# Nanobody mutations against FbpC 2

The target is the bacterial Fe(3+) ions import ATP-binding protein FbpC 2.

Target sequence: MENKNIIIHDLIIPHINKKIDIELVRGLNYLRGDNGCGKTLLLDYIAGLRKQKKALIQGNESIIYINQTIFFSDRLLGKDFLMFVYRLDSIKNEKITFENYIKSFYGDSEKSKFVFELIGKQWGMLSCGEKNFLYAVILLSLQREWYILDEPFAFIDETRKKFLWDMIEEKVNVGKGIILTSHEEQEWIEGKAHIIEFTETGIKNYN

Starting nanobody, numbered sequentially rather than by an antibody scheme: DVQLVESGGGLVQPGGSLRLSCAASESIFSNDTMAWYRQGPGEQRELVAVILGERTTLYADSVKGRFTISRDNAKNMVYLLMSNLRPEDTAVYYCNRGGRDPWGQGTQVTVSS

Modelled complex:
Amino acid sequence: MENKNIIIHDLIIPHINKKIDIELVRGLNYLRGDNGCGKTLLLDYIAGLRKQKKALIQGNESIIYINQTIFFSDRLLGKDFLMFVYRLDSIKNEKITFENYIKSFYGDSEKSKFVFELIGKQWGMLSCGEKNFLYAVILLSLQREWYILDEPFAFIDETRKKFLWDMIEEKVNVGKGIILTSHEEQEWIEGKAHIIEFTETGIKNYN
Amino acid sequence: DVQLVESGGGLVQPGGSLRLSCAASESIFSNDTMAWYRQGPGEQRELVAVILGERTTLYADSVKGRFTISRDNAKNMVYLLMSNLRPEDTAVYYCNRGGRDPWGQGTQVTVSS
Repeated sequence: MENKNIIIHDLIIPHINKKIDIELVRGLNYLRGDNGCGKTLLLDYIAGLRKQKKALIQGNESIIYINQTIFFSDRLLGKDFLMFVYRLDSIKNEKITFENYIKSFYGDSEKSKFVFELIGKQWGMLSCGEKNFLYAVILLSLQREWYILDEPFAFIDETRKKFLWDMIEEKVNVGKGIILTSHEEQEWIEGKAHIIEFTETGIKNYN
Repeated sequence: DVQLVESGGGLVQPGGSLRLSCAASESIFSNDTMAWYRQGPGEQRELVAVILGERTTLYADSVKGRFTISRDNAKNMVYLLMSNLRPEDTAVYYCNRGGRDPWGQGTQVTVSS
């Protein structure tokens, strides 16, 4: 199957006083701009959470929105969330499938063991950063063509940020689309990411 | 303690659309998982759509691309927009907080020519 970009025509965002045309490319797309500039609203349209009758949005049929935090009962285990999500996606042998995916990054290392320890804990016992990390890890393990990552690094320690970056890089390397917002800039973003910048008067695309 | 009341069901032709609504008796916090389930005649309830927090949506394979879950926390509402309906979508539809008791009465959706 050919890898399709997401194409947006004639979208109107209230803070911008003209119709917007945007192309999101396979690989990494980085949304840049000041807070309150319309990034979340654009992401809502890309994810299909908002619709606009006169605008065209194509290519977003297989997409998941991954944002910060918390959705799940404090008394349930992390593995209960894993099972819930995997079963809805019709993934068989859920625990083994997840464990093999995690091991594909770091084998039987302490990094992998940490993830397996987290899924064994009650959700309410996890720190905010641990919740954000586990949430993102589990959702990134799902098969989609596009992933929106809206501030995915908030409250996450440096070791876990590296893990999330390795997962993002894997998605890029296999031809998926990533749409990222983050305060955490990395050197490899420059020169590898398609930059979409919000200004007070419009949206600009850069390579 | 939270009562959930489903509405918006009815009889519709194949290919038609319906919008189901779920009214909550108390505030639904933005971080609560909300879901739609359905139960056909003689079948067990099955999960068809879930919204995690405000923006993460997941769907059963049988409804992907046809159903859309959404929520309006200011109104204590959860919605299921159903399009391109098929006879196999005929069921009683329930909204629920992650499968917990109690369940509401549900709303009947019947897809028939």

All structures, and the effect of every mutation, come from computational prediction rather than measurement.

## Trial 1: R55S

The starting design is the first parent. Its Arg55, in CDR2, forms a salt bridge with target Asp44 and lies against target Leu49 and Tyr65. The R55S variant is predicted to bind worse.

It has no reliable pose from which to read contacts. Serine lacks both the charge to pair with aspartate and arginine's long aliphatic stem, which may explain the loss.

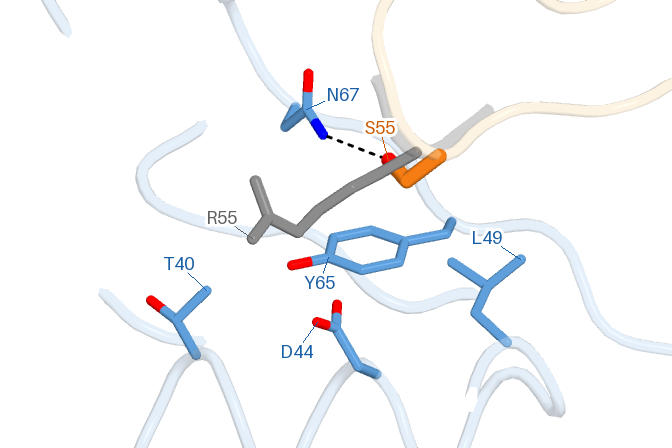
R55S near target Asp44, Leu49 and Tyr65, with the old side chain gray, the new one orange and target residues blue. Throughout, dashed lines are the polar contacts of just the one model drawn; a bond that most other predictions lack is treated as absent in the text.

## Trial 2: T33V

Binder Thr33, in CDR1, hydrogen-bonds to the backbone of target Phe71. The predicted effect of T33V is stronger binding, and the variant becomes the parent.

Val33 packs against target Phe84. Valine keeps threonine's branched shape but replaces its hydroxyl with a methyl, which plausibly suits these aromatic surroundings better.

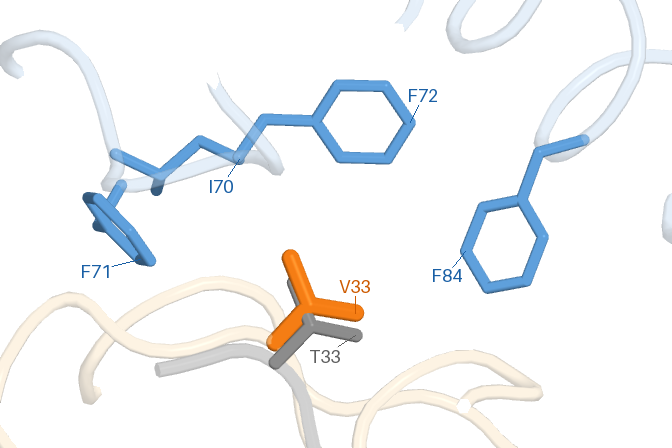
T33V with target Ile70, Phe71, Phe72 and Phe84.

## Trial 3: G53V

Binder Gly53, in CDR2, only grazes target Ile70. The G53V variant is expected to lose much of its affinity, so glycine stays.

Its placement on the target is uncertain. There may be no room for a side chain here, or the loop may need a backbone conformation that glycine adopts most easily.

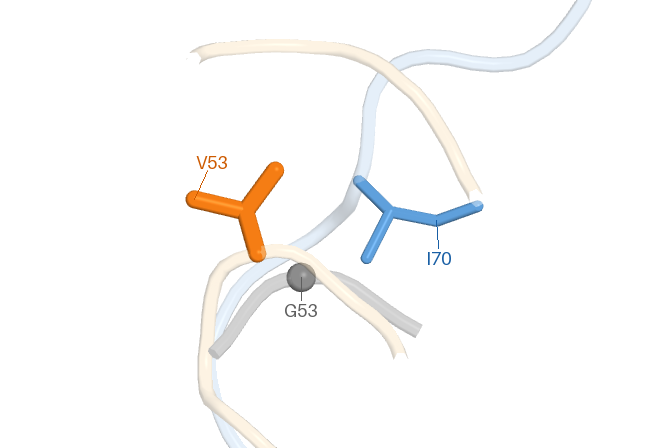
G53V beside target Ile70, with the variant overlaid on the parent's pose.

## Trial 4: R55T

Threonine replaces binder Arg55, the residue that pairs with target Asp44 and rests on Leu49 and Tyr65. Relative to the parent, R55T is predicted to be highly detrimental to binding, and it is dropped.

No dependable pose emerges. Like serine, threonine is short and neutral, and its extra methyl is unlikely to replace arginine's reach or charge.

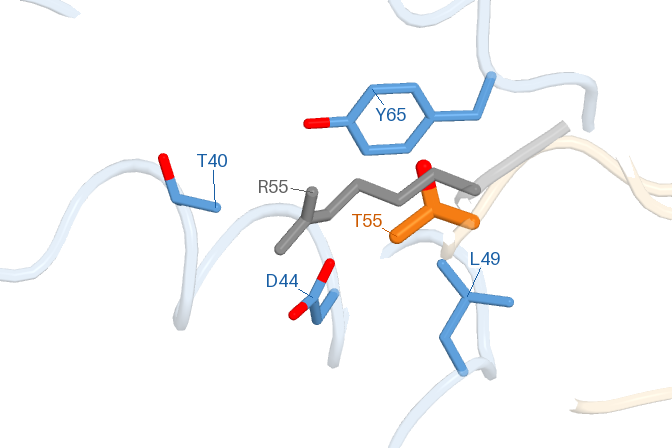
R55T overlaid on the parent's pose, near target Asp44, Leu49 and Tyr65.

## Trial 5: R100Y

Binder Arg100, in CDR3, makes marginal contact with target Phe71 and Ser73. With R100Y, the binder is predicted to engage the target more readily, and the mutation joins T33V in the parent.

Tyr100 settles against target Ser73 and Leu76. A flat ring probably offers this patch a better packing surface than a flexible, charged side chain with no salt bridge to the target.

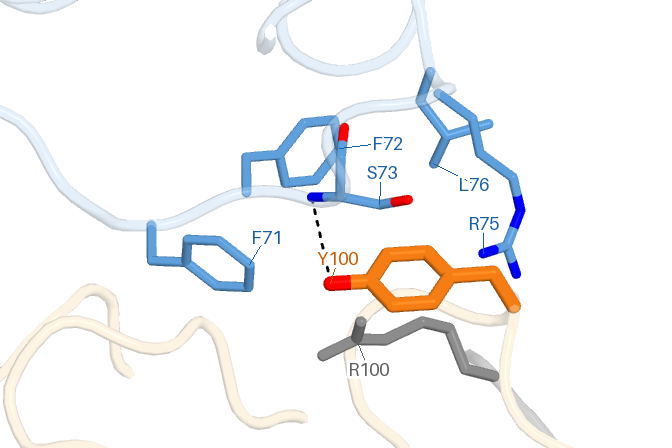
R100Y with target Phe71, Ser73 and Leu76.

## Trial 6: D32E

Binder Asp32, in CDR1, brushes target Phe71. The computed effect of D32E on binding is about neutral, and the parent keeps aspartate.

Glu32 touches Phe71 just as lightly. The longer side chain retains the charge and apparently finds nothing new to contact.

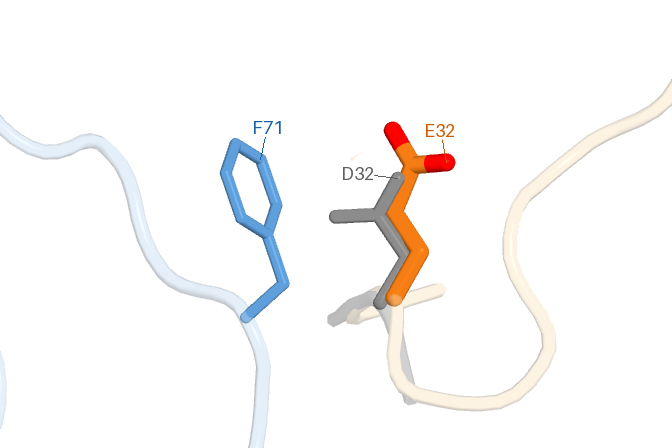
D32E beside target Phe71.

## Trial 7: R55N

Asparagine takes the place of binder Arg55, with its salt bridge to target Asp44 and packing on Leu49 and Tyr65. The R55N variant is predicted to bind far worse, so arginine remains.

Asn55 hydrogen-bonds to target Asp44 and Asn67 and still meets Leu49 and Tyr65. However, the salt bridge is gone, and binder Leu52 loses contact with target Leu139. Neutral hydrogen bonds seem a poor substitute for the charge pair.

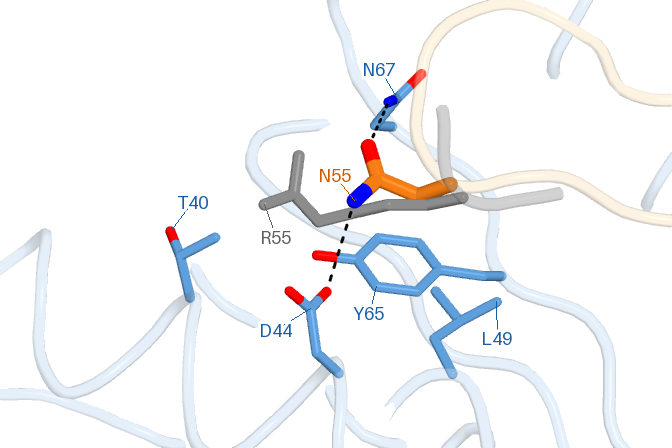
R55N with target Asp44, Leu49, Tyr65 and Asn67.

## Trial 8: D32Q

This mutation removes the charge from binder Asp32, which lies at the fringe of target Phe71. D32Q is expected to make binding neither stronger nor weaker, and it is not retained.

Gln32 has no consistent contact with the target. Together with D32E, this suggests that the side chain here contributes little to the interface.

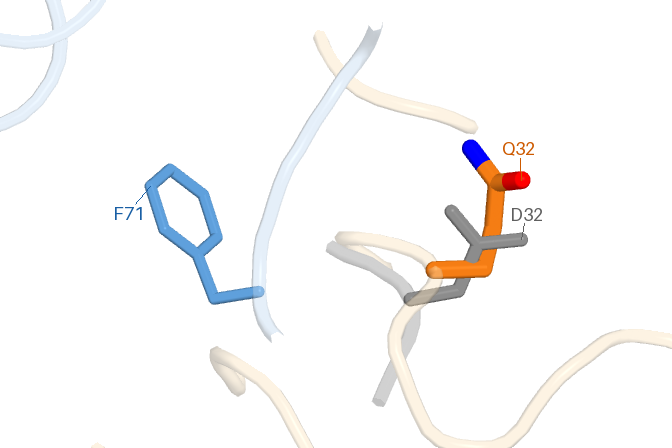
D32Q near target Phe71.

## Trial 9: L52G

Binder Leu52, in CDR2, nestles against target Phe81, Tyr135 and Leu139. The L52G variant suffers a large loss of predicted affinity and is discarded.

The prediction yields no trustworthy pose. Removing the side chain presumably leaves this hydrophobic pocket unfilled, and glycine may also loosen the loop.

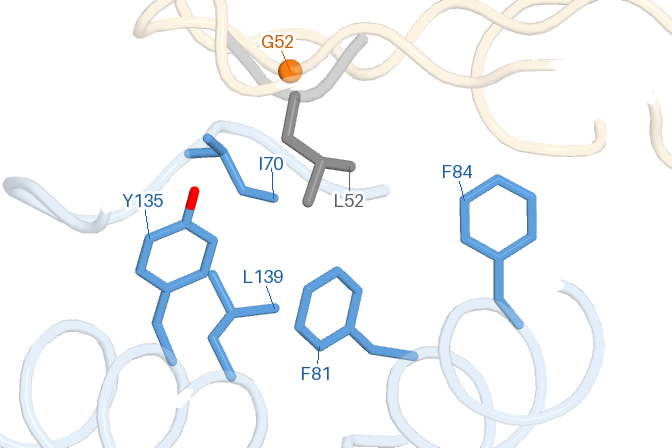
L52G overlaid on the parent's pose, near target Phe81, Tyr135 and Leu139.

## Trial 10: V33R

In the current parent, binder Val33 packs against target Ile70, Phe72 and Phe84. V33R is predicted to be very damaging to binding, so valine stays.

The variant cannot be placed with confidence. Arginine would bring bulk and charge among nonpolar side chains, a likely mismatch at a site that prefers valine even to threonine.

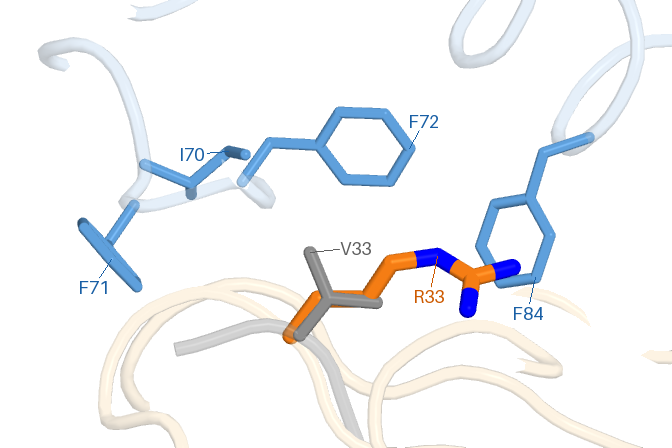
V33R overlaid on the parent's pose, among target Ile70, Phe72 and Phe84.

## Trial 11: G53R

Arginine replaces binder Gly53, which makes only glancing contact with target Ile70. With G53R, the modelled binder attaches much less readily, and the parent is unchanged.

Arg53 gains a hydrogen bond to the backbone of target Thr69, which does not account for the decline. As with valine, crowding or backbone strain may be the cost of giving up glycine.

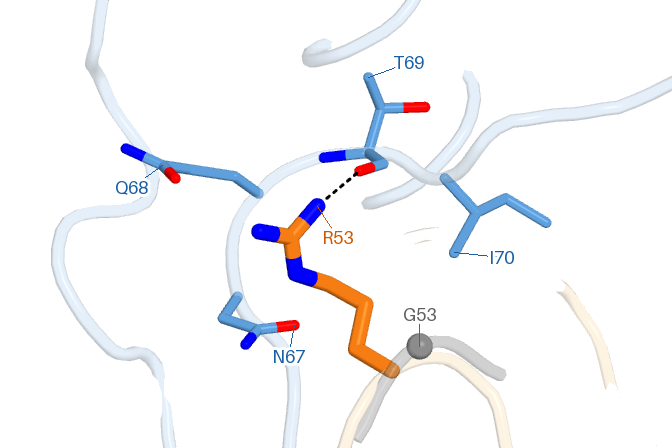
G53R with target Thr69 and Ile70.

## Trial 12: L52W

Tryptophan replaces binder Leu52 in its contact with target Phe81, Tyr135 and Leu139. The computed effect of L52W on binding is strongly unfavorable, and leucine is kept.

No convincing pose is found. Tryptophan is hydrophobic, but its rigid indole may be too large. Since glycine also fares badly, the pocket appears to select for size and shape.

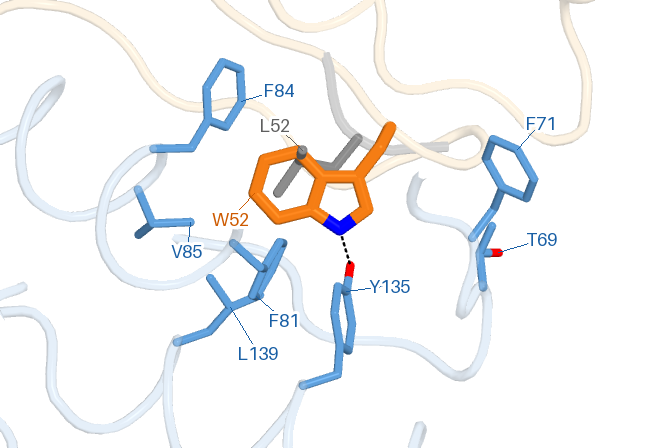
L52W overlaid on the parent's pose, near target Phe81, Tyr135 and Leu139.

## Trial 13: G53L

Binder Gly53, just within reach of target Ile70, now becomes leucine. The G53L variant is predicted to bind much worse and is set aside.

Leu53 does pack against Ile70, so the contacts alone do not explain the outcome. Valine, arginine and leucine differ in chemistry yet all lose heavily, which points to a need for glycine's small size or backbone freedom.

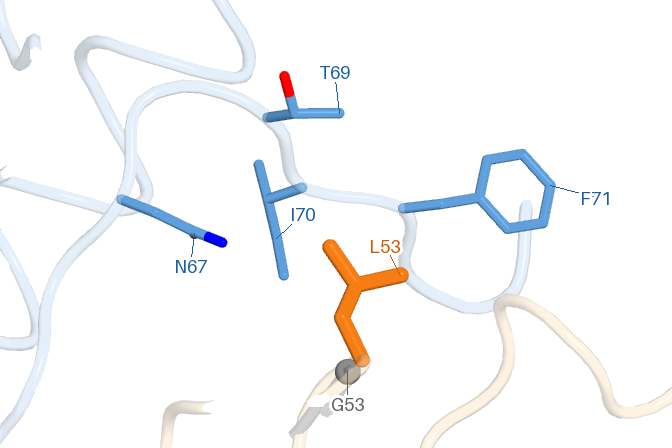
G53L with target Thr69, Ile70 and Phe71.

## Trial 14: V50T

Binder Val50, in CDR2, rests on target Phe84 and Leu88. V50T is expected to strengthen binding, and it enters the parent alongside T33V and R100Y.

Thr50 touches the same residues, with no new hydrogen bond to the target, so the contacts leave the gain unexplained. This reverses the swap made at binder position 33, showing that the choice between these similarly shaped residues depends on the site.

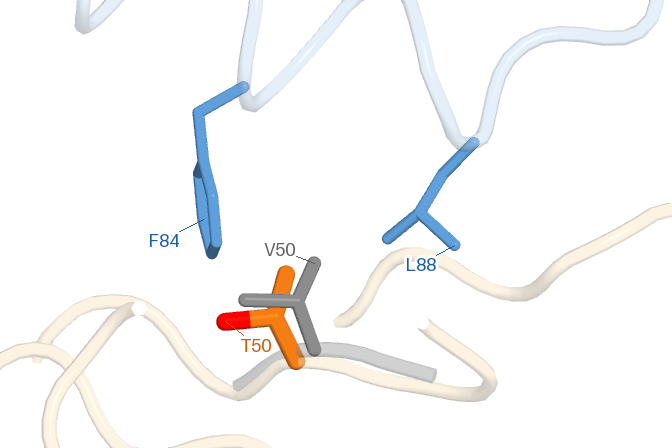
V50T against target Phe84 and Leu88.

## Trial 15: T56I

Binder Thr56, in CDR2, packs on target Ile64 and Tyr65 and hydrogen-bonds to Tyr135 and the Tyr65 backbone. The T56I variant is predicted to lose a great deal of affinity, so threonine stays.

Its pose is too uncertain to interpret. Isoleucine is larger and has no hydroxyl, so it probably disrupts the hydrogen bonding and may crowd the target strand.

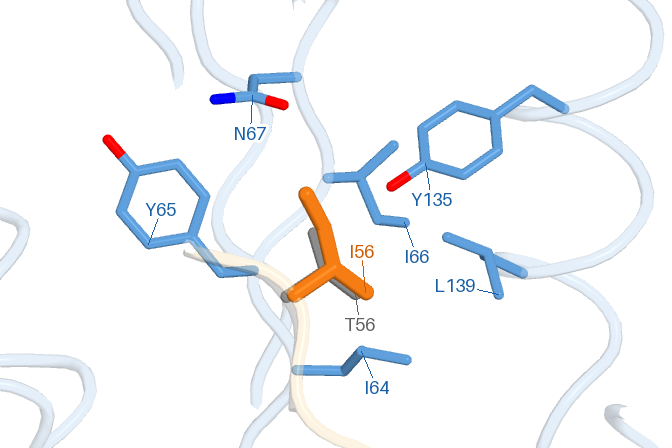
T56I overlaid on the parent's pose, near target Ile64, Tyr65 and Tyr135.

## Trial 16: R55T

R55T returns in a parent that now includes Tyr100 and Thr50. Binder Arg55 still forms its salt bridge with target Asp44 and packs on Leu49 and Tyr65. The mutation is again predicted to be highly detrimental to binding, and it is not carried forward.

This time there is a pose, in which Thr55 contacts Leu49 and Tyr65 and hydrogen-bonds to target Asn67, but misses Asp44. Every replacement tried here removes the positive charge, making the lost salt bridge the likeliest shared cause.

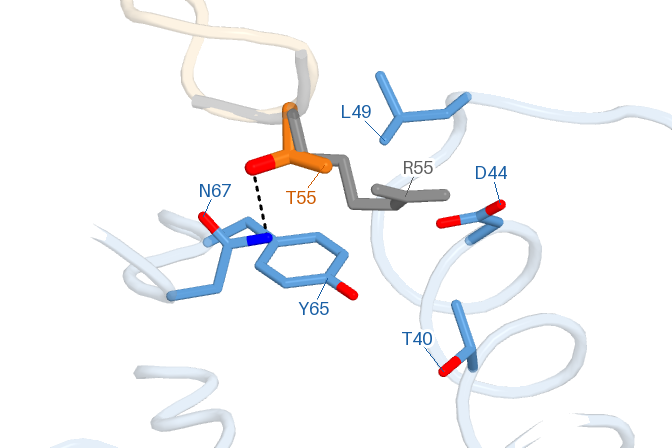
R55T with target Asp44, Leu49, Tyr65 and Asn67.

## Trial 17: L58I

Binder Leu58, in CDR2, lies against target Ile64, Val85 and Leu88. With L58I, the binder is expected to bind about as before, and the parent keeps leucine.

Ile58 retains these contacts, suggesting that the patch accepts either isomer. Binder Lys64 also gains a salt bridge with target Asp89, without a clear overall benefit.

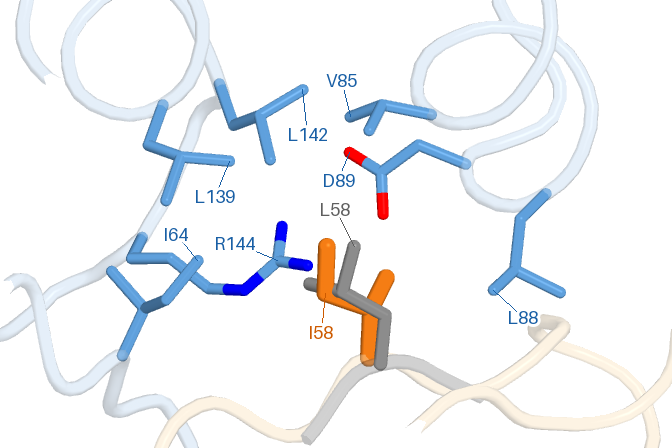
L58I with target Ile64, Val85 and Leu88.

## The final design

The best design carries T33V, V50T and R100Y. It is predicted to bind far better than the start, with a confidently modelled interface.

Final sequence: DVQLVESGGGLVQPGGSLRLSCAASESIFSNDVMAWYRQGPGEQRELVATILGERTTLYADSVKGRFTISRDNAKNMVYLLMSNLRPEDTAVYYCNRGGYDPWGQGTQVTVSS

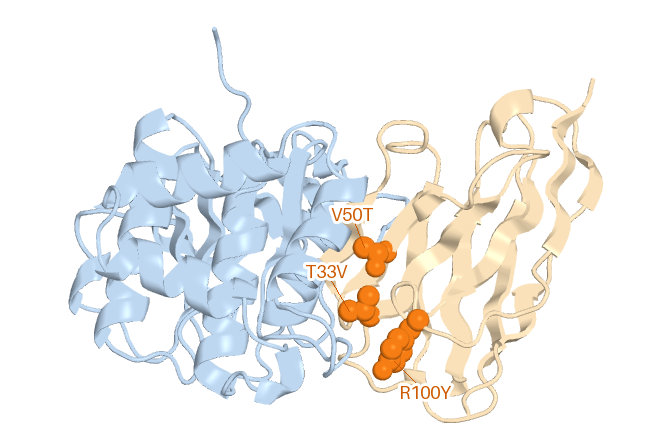
The final complex, with the target pale blue, the binder pale orange and the mutated side chains as orange spheres.

## What this target wants from a binder

The predictions favor a closely fitted, largely hydrophobic interface built around CDR2. Binder Leu52 supplies a medium-sized nonpolar side chain for target Phe81, Tyr135 and Leu139. Leucine or isoleucine at binder position 58 covers target Ile64, Val85 and Leu88. Target Phe84 is met by compact, branched side chains, with valine preferred at binder position 33 and threonine at 50. Framework Leu47, never mutated, also packs there.

The polar anchors are binder Arg55, whose long, positive side chain reaches target Asp44, and Thr56, which hydrogen-bonds to target Tyr65 and Tyr135. Binder Gly53 is best left in place. In CDR1, Asn31 and Val33 make backbone hydrogen bonds with target Phe71, while position 32 tolerates glutamate or glutamine. In CDR3, tyrosine at 100 is favored over arginine beside target Ser73.

The predictions argue against short, neutral residues at binder position 55, bulky side chains at 53, emptying or overfilling the pocket at 52, arginine at 33 and isoleucine at 56. A new hydrogen bond or packing contact does not by itself make a design better, especially when it costs a salt bridge or a close fit.